Client: The target is a putative endonuclease from Bacteroidota: MYFAYILFSPERNKYYIGSCQDIEDRIRKHNTNHNGFTGKTGDWVLKWKEQHLDKASALKREKQIKNWKSRIMIEKLIRA

The starting nanobody is: DVQLVESGGGLVNPGGSLRLSCAASGRTVSTYSTGWFRQAPGKEREFVVAIFRSGATDDAVSLEGRFTISRDNAKNTVYLQINSLRPEDTAVYYCASLSRGRGAWALFPEYYDYWGQGTLVTVSS

Here is the predicted structure of the unmutated complex.
Amino acid sequence: MYFAYILFSPERNKYYIGSCQDIEDRIRKHNTNHNGFTGKTGDWVLKWKEQHLDKASALKREKQIKNWKSRIMIEKLIRA
Amino acid sequence: DVQLVESGGGLVNPGGSLRLSCAASGRTVSTYSTGWFRQAPGKEREFVVAIFRSGATDDAVSLEGRFTISRDNAKNTVYLQINSLRPEDTAVYYCASLSRGRGAWALFPEYYDYWGQGTLVTVSS
Repeated sequence: MYFAYILFSPERNKYYIGSCQDIEDRIRKHNTNHNGFTGKTGDWVLKWKEQHLDKASALKREKQIKNWKSRIMIEKLIRA
Repeated sequence: DVQLVESGGGLVNPGGSLRLSCAASGRTVSTYSTGWFRQAPGKEREFVVAIFRSGATDDAVSLEGRFTISRDNAKNTVYLQINSLRPEDTAVYYCASLSRGRGAWALFPEYYDYWGQGTLVTVSS
């Protein structure tokens, strides 16, 4: 089981989009670490997730959302 | 044992404002995150807003900033200020205490271990 997901940092006022297999472990890593975009703060909140049967589908969804390059579109998706 | 008691619900006119209270015991609101949820008839419980241990807050995007959370550590109480009330805001409002270390899951009711009994807010149409 795979997920596409959107995190929000209240401190940074920014969204992060990703995909993964183990969403609990992945979010824990975002909040405890480290080298990536999300590693500078420990306040990431899961705002949206979507379940996918395979990895390719989740990755395609992640890329689709990232390609919007639009906070308005991200927030419209979260509202739905 | 942990208890959460909501109060302040009632009947209000559209466009009005209301402040709900959540008095906590058995946990301190400064060290456990608190969330507000609501449930309209026939609907699932919906996330409204949370206040984290740090004092930071995060609200549901769909509510467009009309709901503000605050806390008073001395009274061990969390508040929900509801502005510009609409008939669709009619619901039972619940406060809940979030499991320690689970701040990332604040939008998800299954991560909250303690719940208040709820307080009814009715907005006349």

Consultant: All structures and binding effects discussed here are predicted, not measured.

Client: Numbering sequentially along each chain, what does F to W at position 108 in the binder's CDR3 do?

Consultant: It is favored by the calculation and becomes the incumbent, our best design so far. Both rings rest against target L46 and K49, but tryptophan, with its ring NH, adds a hydrogen bond to the L46 backbone. Binder D58 also shifts its packing from target K47 to P10.

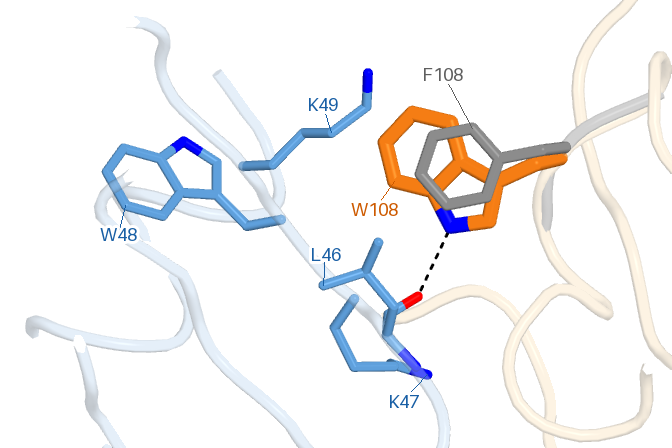
F to W at position 108, with the old side chain gray, the new orange, and target L46 through K49 blue. In every panel, a dashed line is a polar contact in that particular model; only those that persist from model to model count as bonds in the text.

Client: And A to N at position 104, also in CDR3?

Consultant: That is predicted to be very harmful. A104 forms a backbone-to-backbone hydrogen bond with target L46, whereas the variant cannot be placed reliably. Such close backbones may leave little room for a larger side chain.

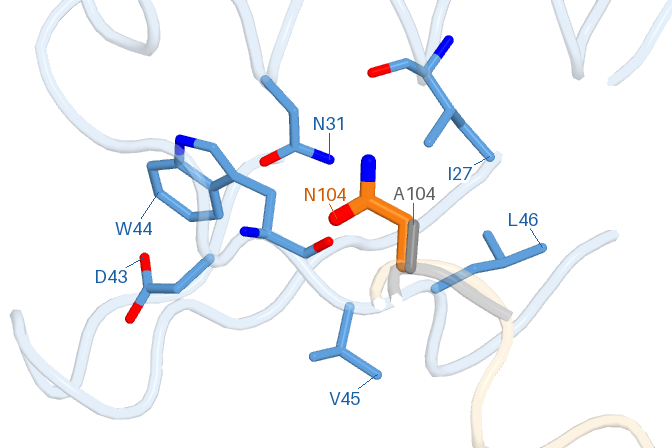
A to N at position 104, overlaid on the earlier pose, near target I27, N31 and L46.

Client: What about D to N at position 58 in CDR2, with Y to L at position 111 in CDR3?

Consultant: The calculation strongly disfavors the pair. It removes the charge behind D58's salt bridge to target K47 and the tyrosine that hydrogen-bonds to target E24. No dependable binding mode emerges, and neither substitution can be blamed alone.

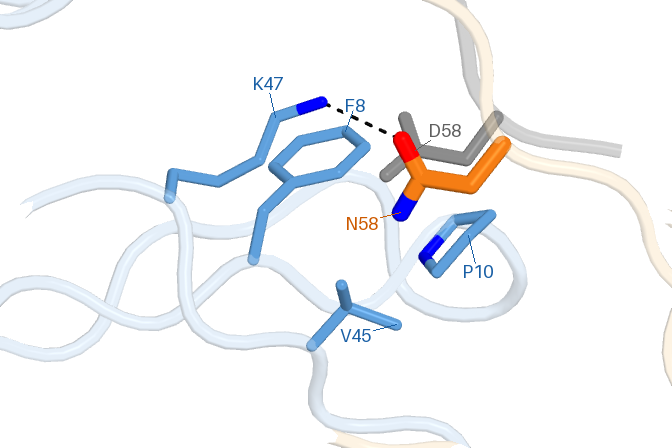
D to N at position 58, beside target P10 and K47.

Client: F to R at position 52, in CDR2?

Consultant: It is heavily disfavored. F52 lies against target V45, and with arginine the binder's placement becomes uncertain. A charged group probably suits that nonpolar contact poorly.

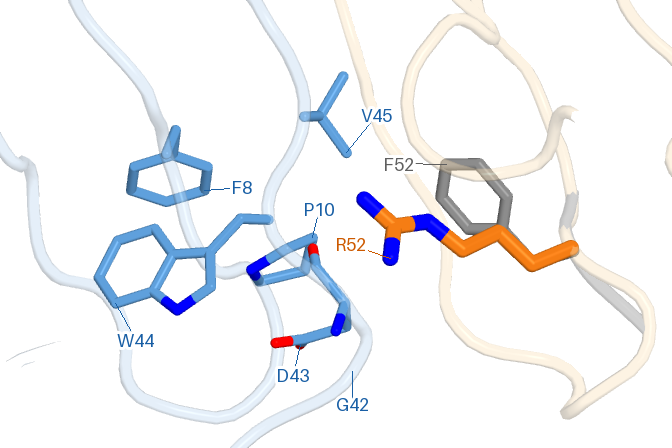
F to R at position 52, overlaid on the earlier pose, near target V45.

Client: How does G to H at position 103 in CDR3 fare?

Consultant: It is predicted to be helpful and joins W108 in the incumbent. Glycine only grazes target V45, while histidine reaches target N31 and D43 and hydrogen-bonds to the G42 backbone. The ring appears to fill unused space beside this polar surface.

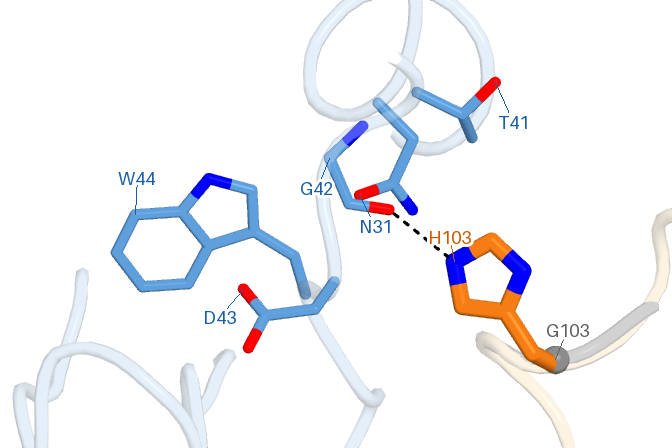
G to H at position 103, with target N31, G42 and D43.

Client: F to L at position 52, with Y to P at position 111?

Consultant: Together they are predicted to be very harmful. Leucine keeps only a glancing contact with target V45, and proline loses the hydrogen bond to target E24 without finding a lasting partner. Either loss could matter.

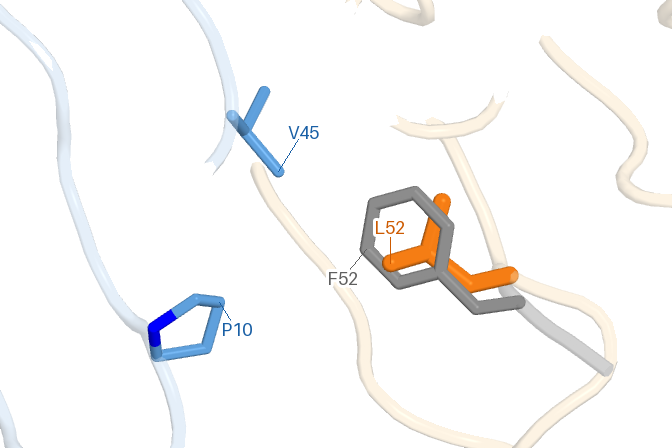
F to L at position 52, beside target P10 and V45.

Client: W to Y at position 108?

Consultant: It is predicted to be harmless but no improvement, so W108 stays. Tyrosine still meets target L46 and K49, though it lacks the L46 hydrogen bond and the incumbent's contact with target W48. The contacts do not explain why those losses are tolerated.

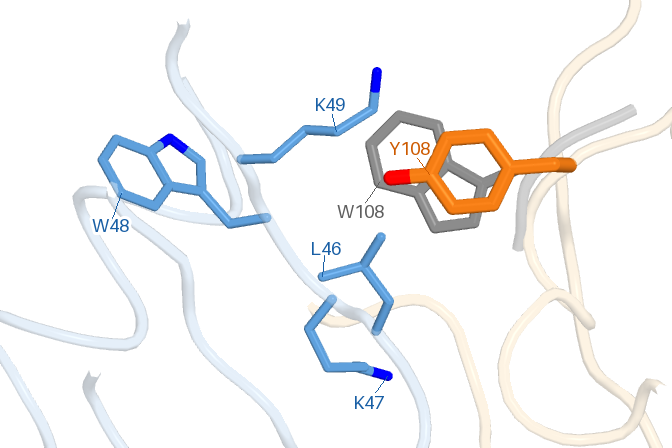
W to Y at position 108, with target L46, W48 and K49.

Client: D to I at position 58, with Y to W at position 111?

Consultant: The calculation favors this variant, and both substitutions enter the incumbent. I58 trades the salt bridge for packing against target V45 and K47, while W111 leans on target E24 instead of hydrogen-bonding to it. Binder W105 also gains contact with target I23. The carbon stems of lysine and glutamate may welcome nonpolar partners, but the credit belongs to the pair.

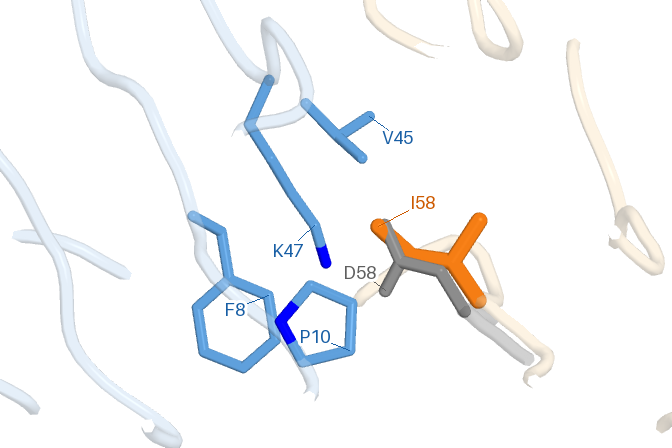
D to I at position 58, beside target V45 and K47.

Client: D to N at position 59 in CDR2, with H to F at position 103?

Consultant: The predicted effect is neutral, and neither is kept. Either residue at 59 merely brushes target K47. F103 gives up the hydrogen bond but covers target N31, G42 and D43, which may compensate.

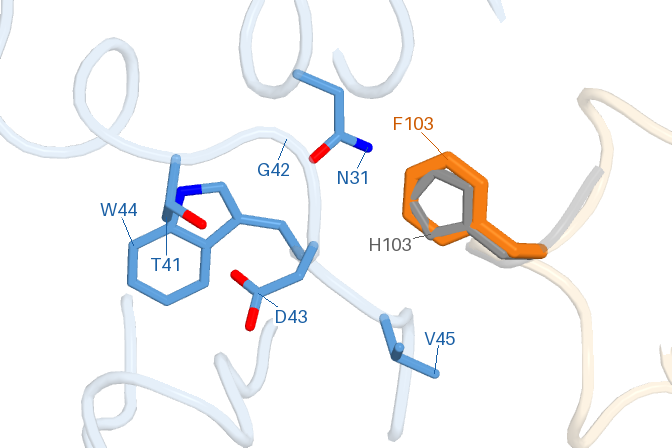
H to F at position 103, with target N31, G42 and D43.

Client: In CDR3, L to W at position 107 with W to E at position 108?

Consultant: This variant is strongly disfavored by the calculation. L107 and W108 together cover the target strand from L46 to K49, and their replacements yield no trustworthy arrangement. Added bulk at 107 or a charge replacing the ring at 108 could be responsible.

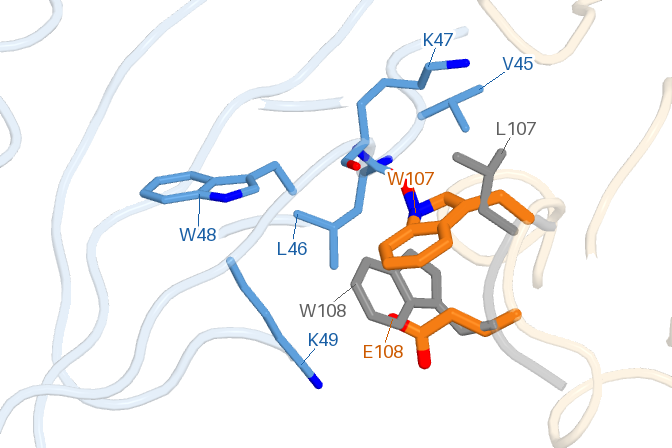
L to W at position 107 and W to E at position 108, along target V45 through K49.

Client: W to K at position 105, in CDR3?

Consultant: It is predicted to do great harm. W105 nestles between target L46 and the helix residues I23, E24 and I27, whereas the lysine variant has no clear docking position. A flexible, charged chain probably cannot replace a broad ring on this largely hydrophobic patch, even with E24 nearby.

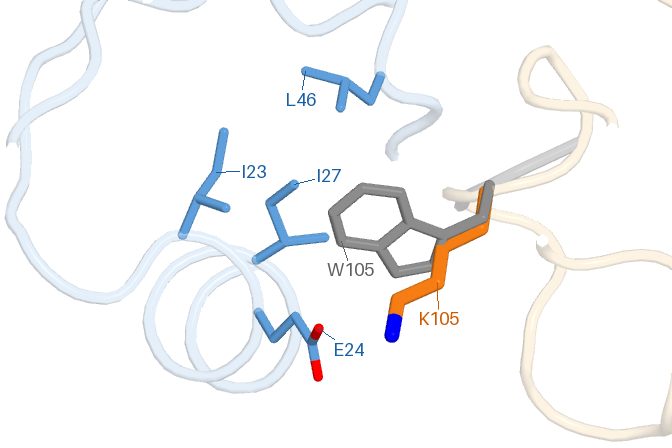
W to K at position 105, overlaid on the earlier pose, with target I23, E24, I27 and L46.

Client: What about the reversion, W to F at position 108?

Consultant: The calculation disfavors it. Phenylalanine still touches target L46 but loses the hydrogen bond and the contacts with W48 and K49. Since tyrosine is tolerated, an aromatic ring bearing a polar group may fit best.

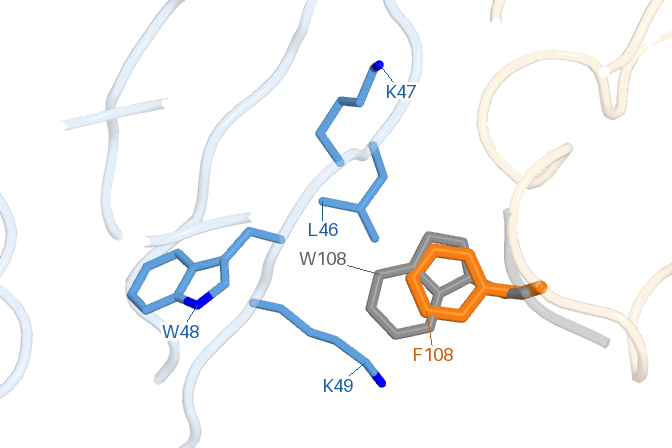
W to F at position 108, with target L46, W48 and K49.

Client: A to Y at position 104, with W to Y at position 108?

Consultant: The combination is predicted to be very harmful. Y104 keeps the backbone bond to target L46 and reaches I27 and N31, and binder H103 gains a hydrogen bond to N31. Y108 loses its bond to target L46 and its W48 contact. Because Y108 alone is harmless in an earlier incumbent, bulk at 104 is the likelier cause, though its contacts do not show why.

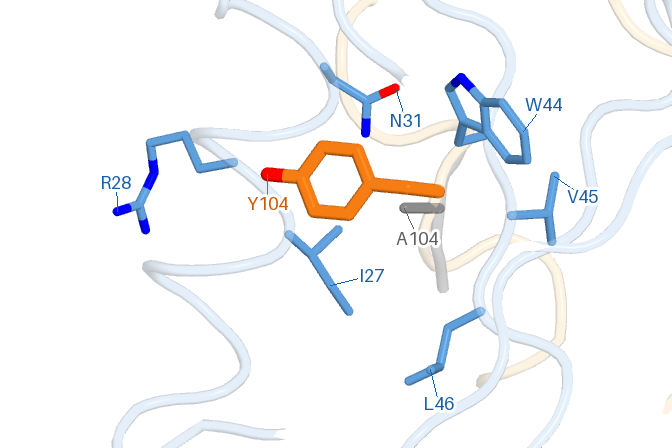
A to Y at position 104, near target I27, N31 and L46.

Client: F to T at position 52, with I to E at position 58?

Consultant: These are heavily disfavored together. F52 and I58 both meet target V45, with I58 also against K47, and the variant cannot be positioned with confidence. Lost hydrophobic cover over V45 is a plausible reason.

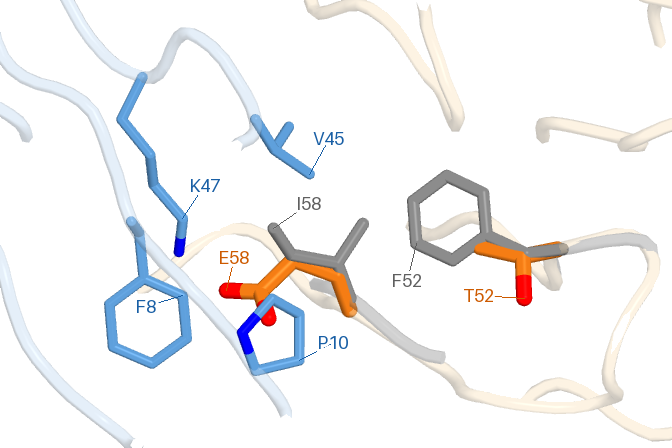
F to T at position 52 and I to E at position 58, overlaid on the earlier pose, near target V45 and K47.

Client: L to V at position 107?

Consultant: It is predicted to be harmless, with no gain, so L107 remains. The shorter valine still reaches target K47, which seems sufficient, although binder W105 loses touch with target I23.

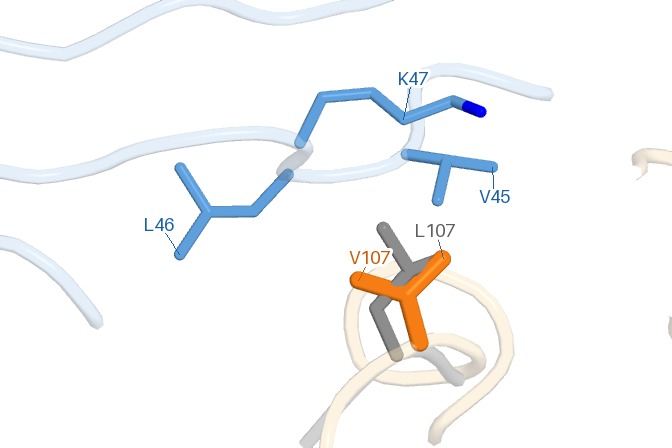
L to V at position 107, beside target V45, L46 and K47.

Client: I to V at position 58?

Consultant: The calculation is indifferent, and the incumbent stands. Valine loses target V45 and only skims K47, while binder W105 again parts from target I23. The contacts leave this tolerance unexplained.

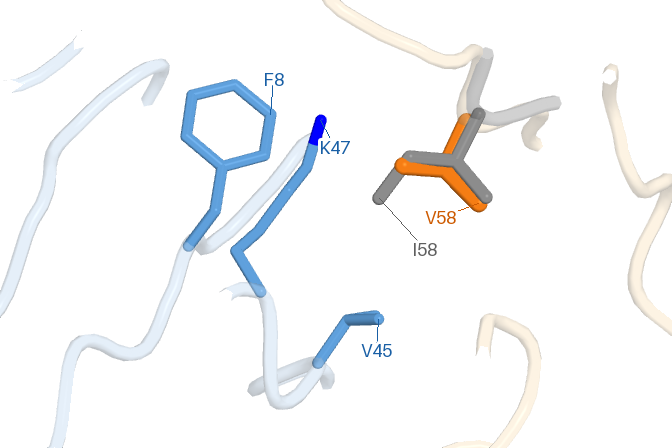
I to V at position 58, with target F8, V45 and K47.

Client: Which design comes out best overall?

Consultant: The one carrying I58, H103, W108 and W111, which the calculation strongly favors over the start and models with a confident interface: DVQLVESGGGLVNPGGSLRLSCAASGRTVSTYSTGWFRQAPGKEREFVVAIFRSGATIDAVSLEGRFTISRDNAKNTVYLQINSLRPEDTAVYYCASLSRGRHAWALWPEWYDYWGQGTLVTVSS

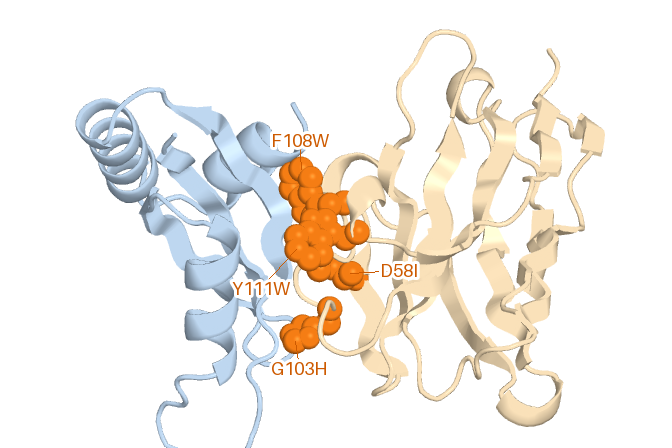
The final complex, with the target pale blue, the binder pale orange and the changed side chains as orange spheres.

Client: So what does this target want from a binder?

Consultant: The predictions favor hydrophobic and aromatic cover along the target strand from V45 to K49, with hydrogen bonds to the L46 backbone. In the binder's CDR3, that means a small alanine at 104, tryptophan at 105 against the neighboring target helix, and tryptophan or tyrosine at 108. A ring such as histidine suits 103, and leucine or valine serves at 107. They also favor keeping F52 over target V45, and isoleucine or valine at 58 together with tryptophan at 111.

They argue against positive charge at 52 or 105, enlarging 104, and phenylalanine at 108. Smaller residues at 52, tryptophan at 107, glutamate at 58 or 108, asparagine at 58 and nonaromatic residues at 111 are also suspect, though only on the evidence of paired substitutions.